The target is a glutathione peroxidase from the fungus Wallemia, possibly just one domain of it, and the binder is a 118-residue nanobody. All structures and binding effects here are computed, not measured.

Target: MSAIAQLVEKTIADNVIAVFSKSYCPFCTRTKNLIKQLPVKPDNVAILELDERPDGADIQAYLLDKTGQRSVPNVFVKQQHIGGNDDFQAAHASGKIVQLLQGN

Starting nanobody: QVQLVESGGGLVQPGGSLRLSCVDSRSIVSIYDANWYRQAPGKERELVAALYLTGLTVYADSVKGRFTISRDNAKNTVYLQMRDLKPEDTAVYYCNLELFDGSSDDPWGQGTQVTVSS

Computed backbone of the complex, before any changes:
Amino acid sequence: MSAIAQLVEKTIADNVIAVFSKSYCPFCTRTKNLIKQLPVKPDNVAILELDERPDGADIQAYLLDKTGQRSVPNVFVKQQHIGGNDDFQAAHASGKIVQLLQGN
Amino acid sequence: QVQLVESGGGLVQPGGSLRLSCVDSRSIVSIYDANWYRQAPGKERELVAALYLTGLTVYADSVKGRFTISRDNAKNTVYLQMRDLKPEDTAVYYCNLELFDGSSDDPWGQGTQVTVSS
């Protein structure tokens, strides 16, 4: 397993919510704002700003291979790939995110 | 929907140069990060170069110093200038734009073949 794969997999495994983001993306900002409304401790949320990392492009390439999605935001909740902001907002509206956070 | 068209591929001898182009044929996007990927037969698609909205560029180690990604916003076109081409550069080259539109999908082109052989 490459160093990039180890980093990505550990980020997802160790956190209730993991978001791969870019700092200038308005929809990444919307995702972050929704997360603030969820019943999850900030210590259990990992957000990686890929535009601010030298390995950010490699991380995106790995995420494409892993999930079929390279776009940001790329959102994982309880190790489950949710998708982008639109997917995350829709999953929240349907109650799926809160169910996942409660252990379902 | 964004529709991407790559061009500029072809057959070239080792040491030669090519410039690939990628254009949004509908001219509907202006804010994006740009990427070039390539896929050789029997291999997975790999990142070649990225150009962030900020102007920052990232290159695969195998192409550093030989390839240059750029864009011309007036022409809504992204370029990959390839110099000192080698047989291992033989692949289909794909353009990808990150649109920051909230969706989980970003548009890809259909690819342009680059073949480097003596």

Numbering runs sequentially along each chain, not by an antibody scheme. The site combines target loops carrying Lys22, Tyr24, Cys25 and Arg70 to Pro73 with helical residues including Phe27, Asp51, Ala57, Gln60 and Asn85 to Asp87. Edits always refer to the binder, and the starting design is the initial running best.

Does Tyr52Trp/Leu99Asp/Phe100Gly render the binder less effective?

Result: Yes, far less by prediction, with no reliable pose. In the running best, CDR2's Tyr52 rests on the target's Asp51, while CDR3's Phe100 covers its Lys22, Tyr24, Cys25 and Val72. Leu99 has no steady contact. Losing the Phe100 ring may matter, but no edit is isolated.

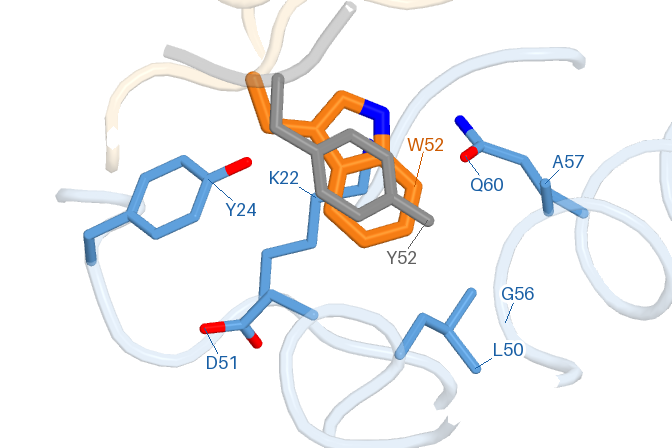
Tyr52Trp near the target's Lys22, Asp51 and Ala57, with the old side chain gray, the new one orange and target residues blue. These views use one predicted model apiece and draw its polar contacts as dashes; some don't hold up in repeat predictions, and the text doesn't count them.

Should the Asn35Val/Asp106Ala variant bind worse than the running best?

Result: No, it is expected to bind about the same. Valine in CDR1 cannot keep Asn35's hydrogen bond to the target's Arg70, and Ala106 leaves the target's Ser71, which gains a hydrogen bond from the binder's Asp105. Both old contacts seem dispensable, but the edits are not kept.

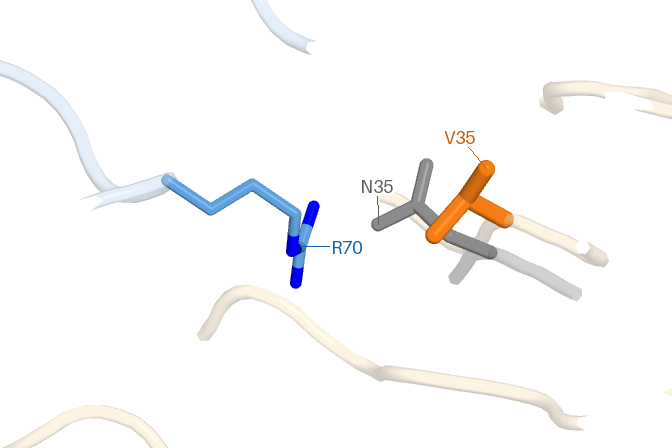
Asn35Val beside the target's Arg70.

How does Leu56Arg/Phe100Gly/Asp101Gly compare with the running best?

Result: It probably underperforms. Leu56 only grazes the target's Asp51, whereas Arg56 hydrogen-bonds to the backbone of Asp51 and Arg53. However, Phe100's packing disappears, as do bonds from the binder's Asn35 and Tyr37 to the target's Arg70. Position 101 stays peripheral.

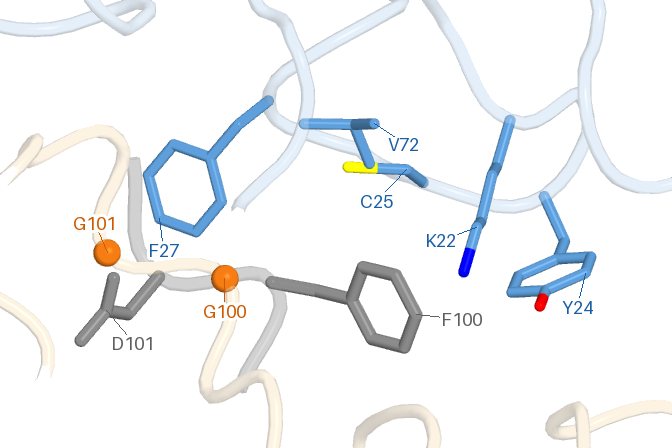
Phe100Gly/Asp101Gly near the target's Tyr24, Cys25 and Phe27.

Does Asp101Gly/Gly102Ser reduce affinity for the target?

Result: Yes, predicted affinity falls. Gly102 pairs backbone to backbone with the target's Asn85 and Asp86, while Ser102 only brushes Phe27 and Asp86. The loop may settle differently once its flexible glycine moves one place.

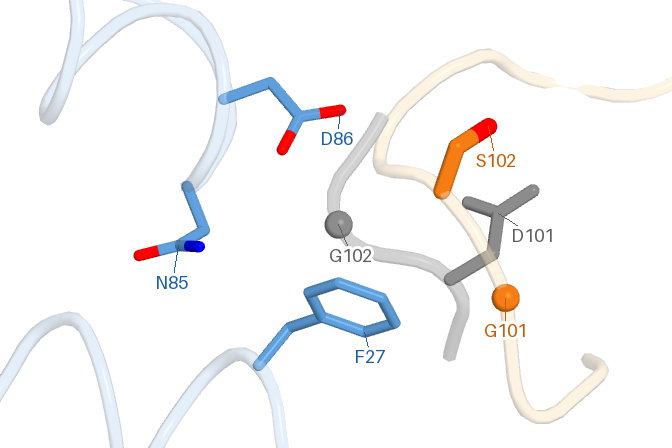
Gly102Ser/Asp101Gly near the target's Phe27, Asn85 and Asp86.

Can you tell me whether Phe100Gly/Asp101Gly improves or worsens binding?

Result: It greatly worsens modelled binding, leaving no trustworthy pose. Phe100's packing is given up, and three consecutive glycines may leave CDR3 too floppy. The same pair fares less badly with Leu56Arg, suggesting that arginine helps anchor the binder.

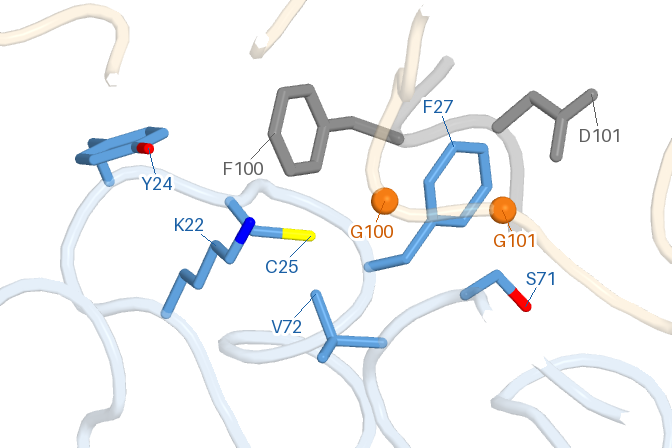
Phe100Gly/Asp101Gly near the target's Lys22, Tyr24 and Val72.

What's the binding verdict on Glu98Met/Phe100Tyr/Ser104Glu?

Result: Very unfavorable, as computed, and the pose is uncertain. In CDR3, Glu98 forms salt bridges with the target's Lys22 and Arg70, which neutral methionine cannot do. Tyr100 adds a hydroxyl to a packed ring, and Glu104 puts an acid where serine bonds to the target's Asp87. Any of these could hurt.

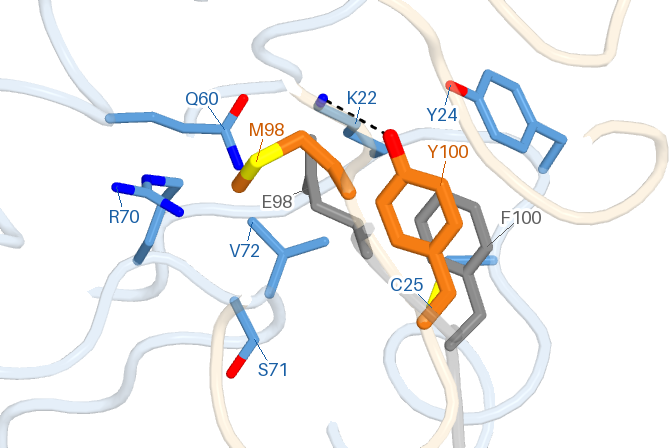
Phe100Tyr/Glu98Met near the target's Lys22, Tyr24 and Arg70.

Does Glu98Val/Phe100Leu/Asp105His make the binder less effective?

Result: Yes, it is predicted to be much less effective, with no dependable pose. Valine also removes Glu98's charge, and leucine offers less flat surface than Phe100. Asp105 only skims the target's Ser71, making it a less obvious cause.

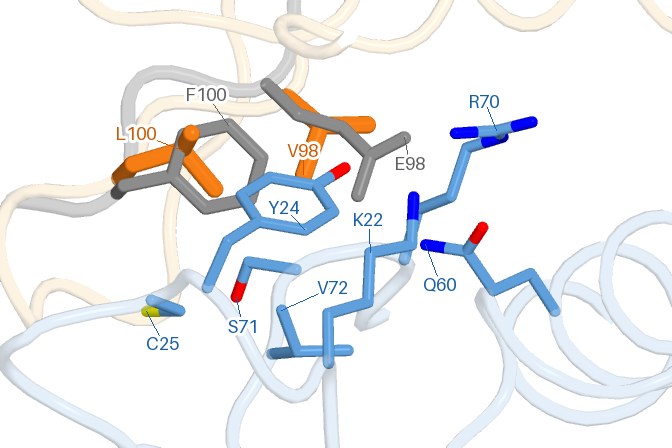
Glu98Val/Phe100Leu near the target's Lys22, Gln60 and Arg70.

Would Asp33Glu/Tyr52Lys/Ser103Ile bind worse than the running best?

Result: Yes, far worse in the model, which cannot place it reliably. CDR1's Asp33 forms a salt bridge with the target's Lys22 and a hydrogen bond with Tyr24, a fit that longer glutamate may disturb. Lys52 trades a ring for a positive charge near that lysine, and Ile103 adds bulk where the backbone bonds to the target's Ser71.

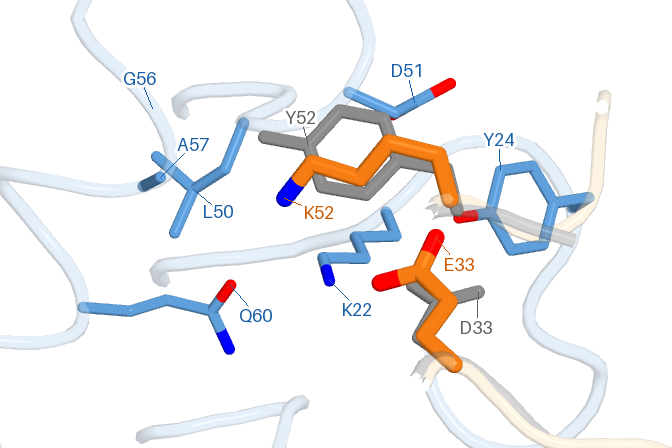
Tyr52Lys/Asp33Glu laid onto the earlier pose, near the target's Lys22, Tyr24 and Asp51.

How does Tyr52Phe/Phe100Gly measure up against the running best?

Result: It probably falls far short, and no convincing pose emerges. Phe52 lacks the hydroxyl available for Tyr52's hydrogen bond to the target's Ala57 backbone, and Gly100 has no side chain. Two anchors may be weakened together.

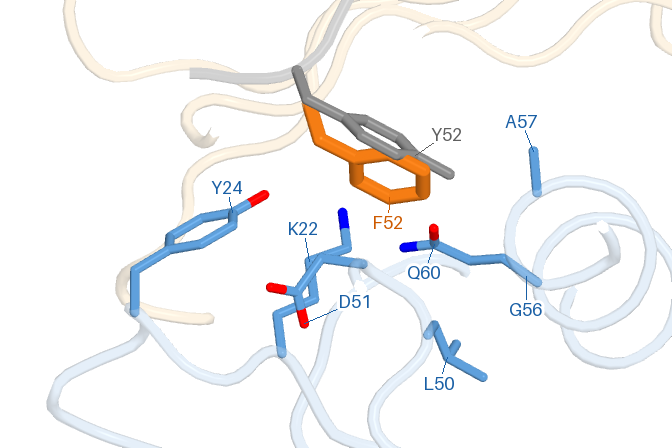
Tyr52Phe near the target's Asp51, Gly56 and Ala57.

Does Gly102Leu/Ser104Asp reduce affinity?

Result: Yes, computed affinity drops. Leu102 loses glycine's backbone bonds to the target's Asn85 and Asp86. Asp104 loses serine's bonds to the target's Ser71 and Asp87, perhaps because this acidic patch repels it.

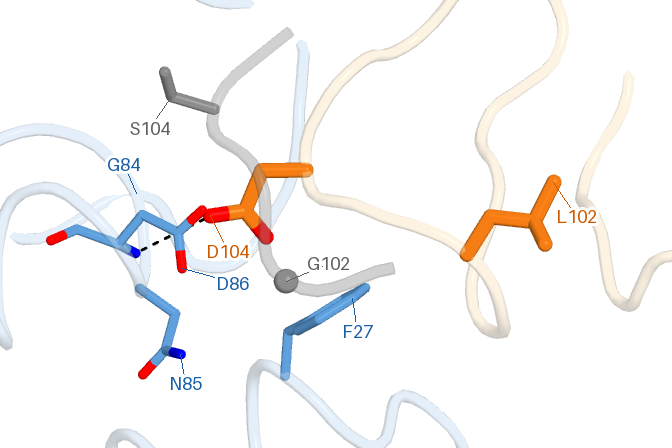
Ser104Asp/Gly102Leu near the target's Phe27, Asn85 and Asp86, with the old binder laid onto the new pose.

Does Asp101Tyr/Gly102Ile improve or worsen binding?

Result: It worsens predicted binding sharply, with no settled pose. Asp101 has only glancing contact with the target's Phe27 and Asp86, but branched isoleucine could restrict the turn that lets Gly102 bond to the target's backbone.

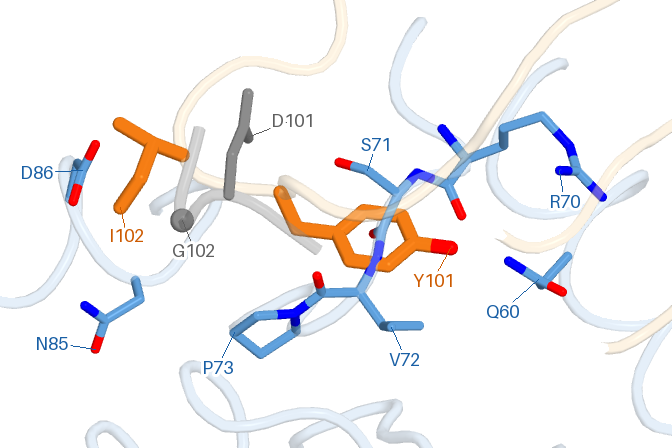
Gly102Ile/Asp101Tyr laid onto the earlier pose, near the target's Ser71, Asn85 and Asp86.

What's the verdict on Asp101Tyr/Asp106Pro?

Result: Strongly unfavorable in the prediction, without a credible pose. The old contacts explain little, since Asp101 is peripheral and Asp106's contact with the target's Ser71 already looks dispensable. Bulky tyrosine or rigid proline may distort CDR3.

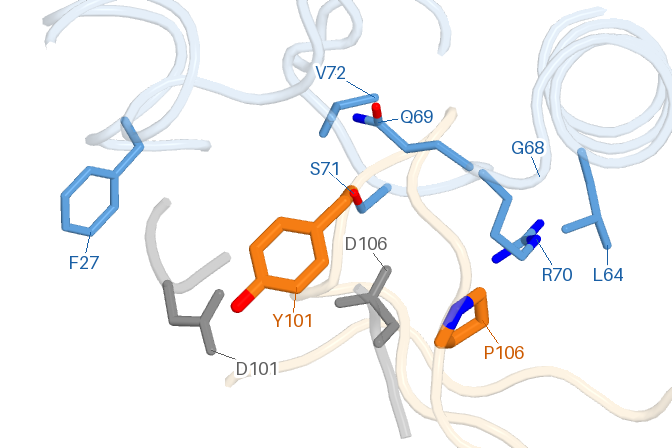
Asp101Tyr/Asp106Pro laid onto the earlier pose, near the target's Phe27, Arg70 and Ser71.

Does Tyr52Ser/Phe100Leu render the binder less effective?

Result: Yes, far less as modelled, and its placement is unclear. Both edits swap an aromatic ring for something smaller, probably thinning the packing against the target's Asp51 and Tyr24 at once.

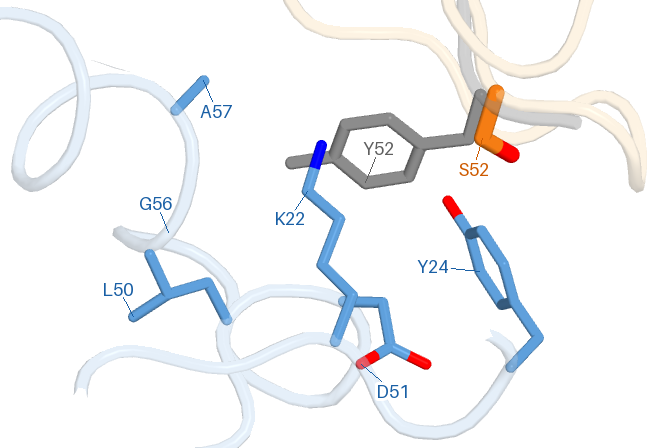
Tyr52Ser laid onto the earlier pose, near the target's Leu50, Asp51 and Ala57.

Should Asp33Glu/Gly102Asp bind worse than the running best?

Result: Yes, it is expected to bind much worse, with no reliable pose. Glu33 again lengthens the partner of the target's Lys22, while Asp102 brings negative charge to where glycine meets the target's Asp86. Either could be responsible.

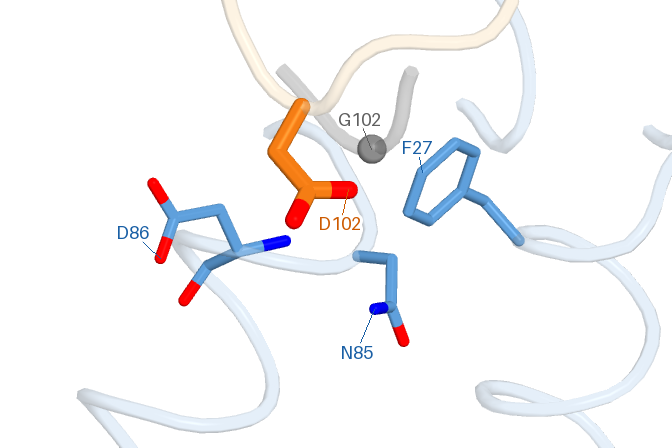
Gly102Asp near the target's Phe27, Asn85 and Asp86.

How does Tyr52Trp/Gly102Asn/Ser104Phe compare with the running best?

Result: It probably outperforms it, and becomes the running best. Tyr52 meets the target's Asp51 and Ala57, whereas Trp52 spreads across Lys22, Leu50, Asp51, Gly56, Ala57 and Gln60. Asn102 gives up glycine's backbone bonds, and Phe104 trades serine's hydrogen bonds for packing on the target's Asp86. The broader ring at 52 is a plausible contributor, though it is not tested alone and also appears in the first, much weaker variant.

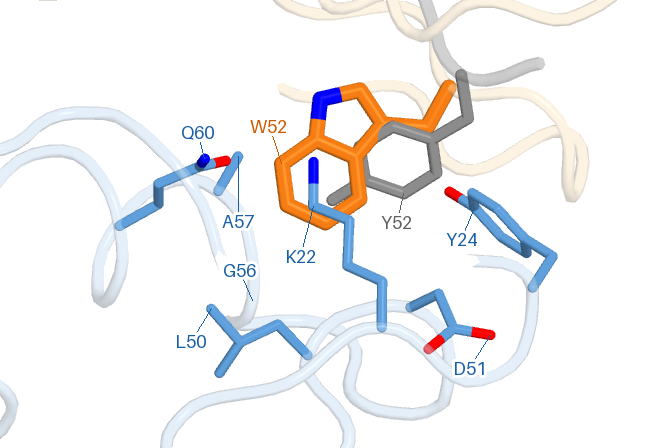
Tyr52Trp among the target's Lys22, Leu50, Asp51, Gly56, Ala57 and Gln60.

Does Leu56Arg/Phe100Gly reduce the affinity of this new running best?

Result: No, it raises predicted affinity, and both edits are carried forward. Leu56's packing on the target's Pro54 gives way to Arg56's hydrogen bonds with the Asp51 and Arg53 backbone. Gly100 gives up the ring's contacts and the binder shifts, bringing its Asp101 against the target's Phe27 and its Glu98 against Ser71. Earlier Phe100Gly variants all lose ground, so the ring may be expendable only with support such as Trp52 and Arg56 together.

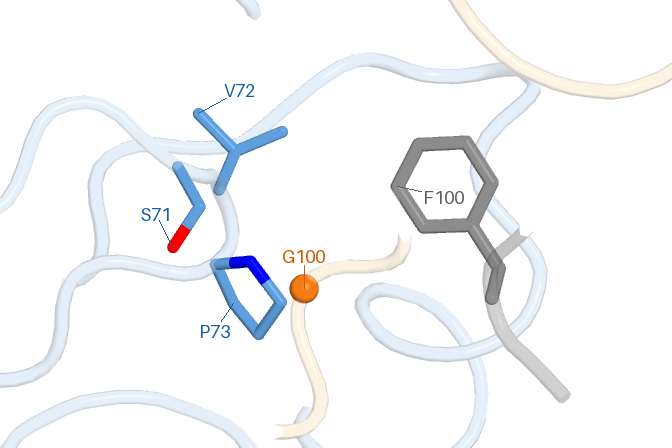
Phe100Gly near the target's Ser71, Val72 and Pro73, with the old binder laid onto the new pose.

Can you tell me whether Asn35Glu/Thr54Asn/Glu98His improves or worsens binding?

Result: It greatly worsens computed binding. Glu35 gains a salt bridge with the target's Arg70, and Asn54 keeps threonine's packing on Tyr24 while bonding to the Asp51 backbone. But His98 loses glutamate's links to the target's Lys22, Gln60, Ser71 and Val72 backbone, and CDR3 loses bonds to Asp86 and Asp87. These losses apparently outweigh the gains.

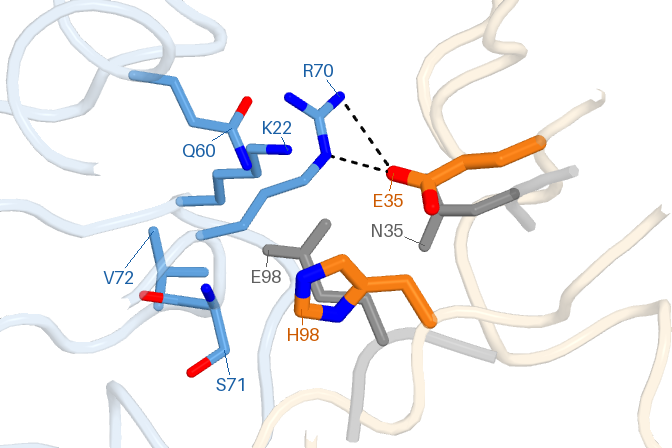
Glu98His/Asn35Glu near the target's Lys22, Gln60 and Arg70.

The overall best design carries Tyr52Trp/Leu56Arg/Phe100Gly/Gly102Asn/Ser104Phe. It is predicted to bind far better than the start, with a confidently modelled interface.

Final nanobody: QVQLVESGGGLVQPGGSLRLSCVDSRSIVSIYDANWYRQAPGKERELVAALWLTGRTVYADSVKGRFTISRDNAKNTVYLQMRDLKPEDTAVYYCNLELGDNSFDDPWGQGTQVTVSS

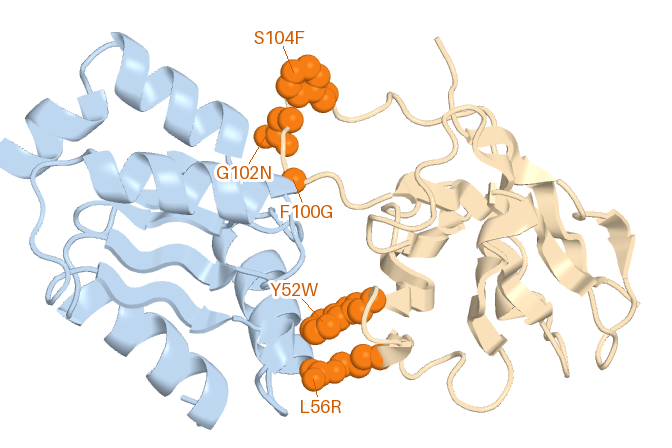
The final complex, with the target pale blue, the binder pale orange and side chains that differ from the start as orange spheres.

What does this target want from a binder?

The predictions favor acids at binder positions 33 and 98, both paired with the target's Lys22. In CDR2 they favor broad tryptophan at 52 over the target's Leu50 to Ala57 surface, Leu53 and Thr54 against its Tyr24, and arginine at 56 reaching its backbone. In the final CDR3, neutral, polar Asn102 and Ser103 hydrogen-bond to the target's Asp86 and Asp87 patch, while Asp101 and Phe104 lie against its Phe27.

They disfavor variants that replace Glu98 or Asp101, lengthen Asp33, put acids at 102 or 104, or put aliphatic bulk at 102, although each of these comes with other edits. Position 100 depends on context: the predictions favor keeping phenylalanine in the starting design, and glycine only once the other four retained edits are present.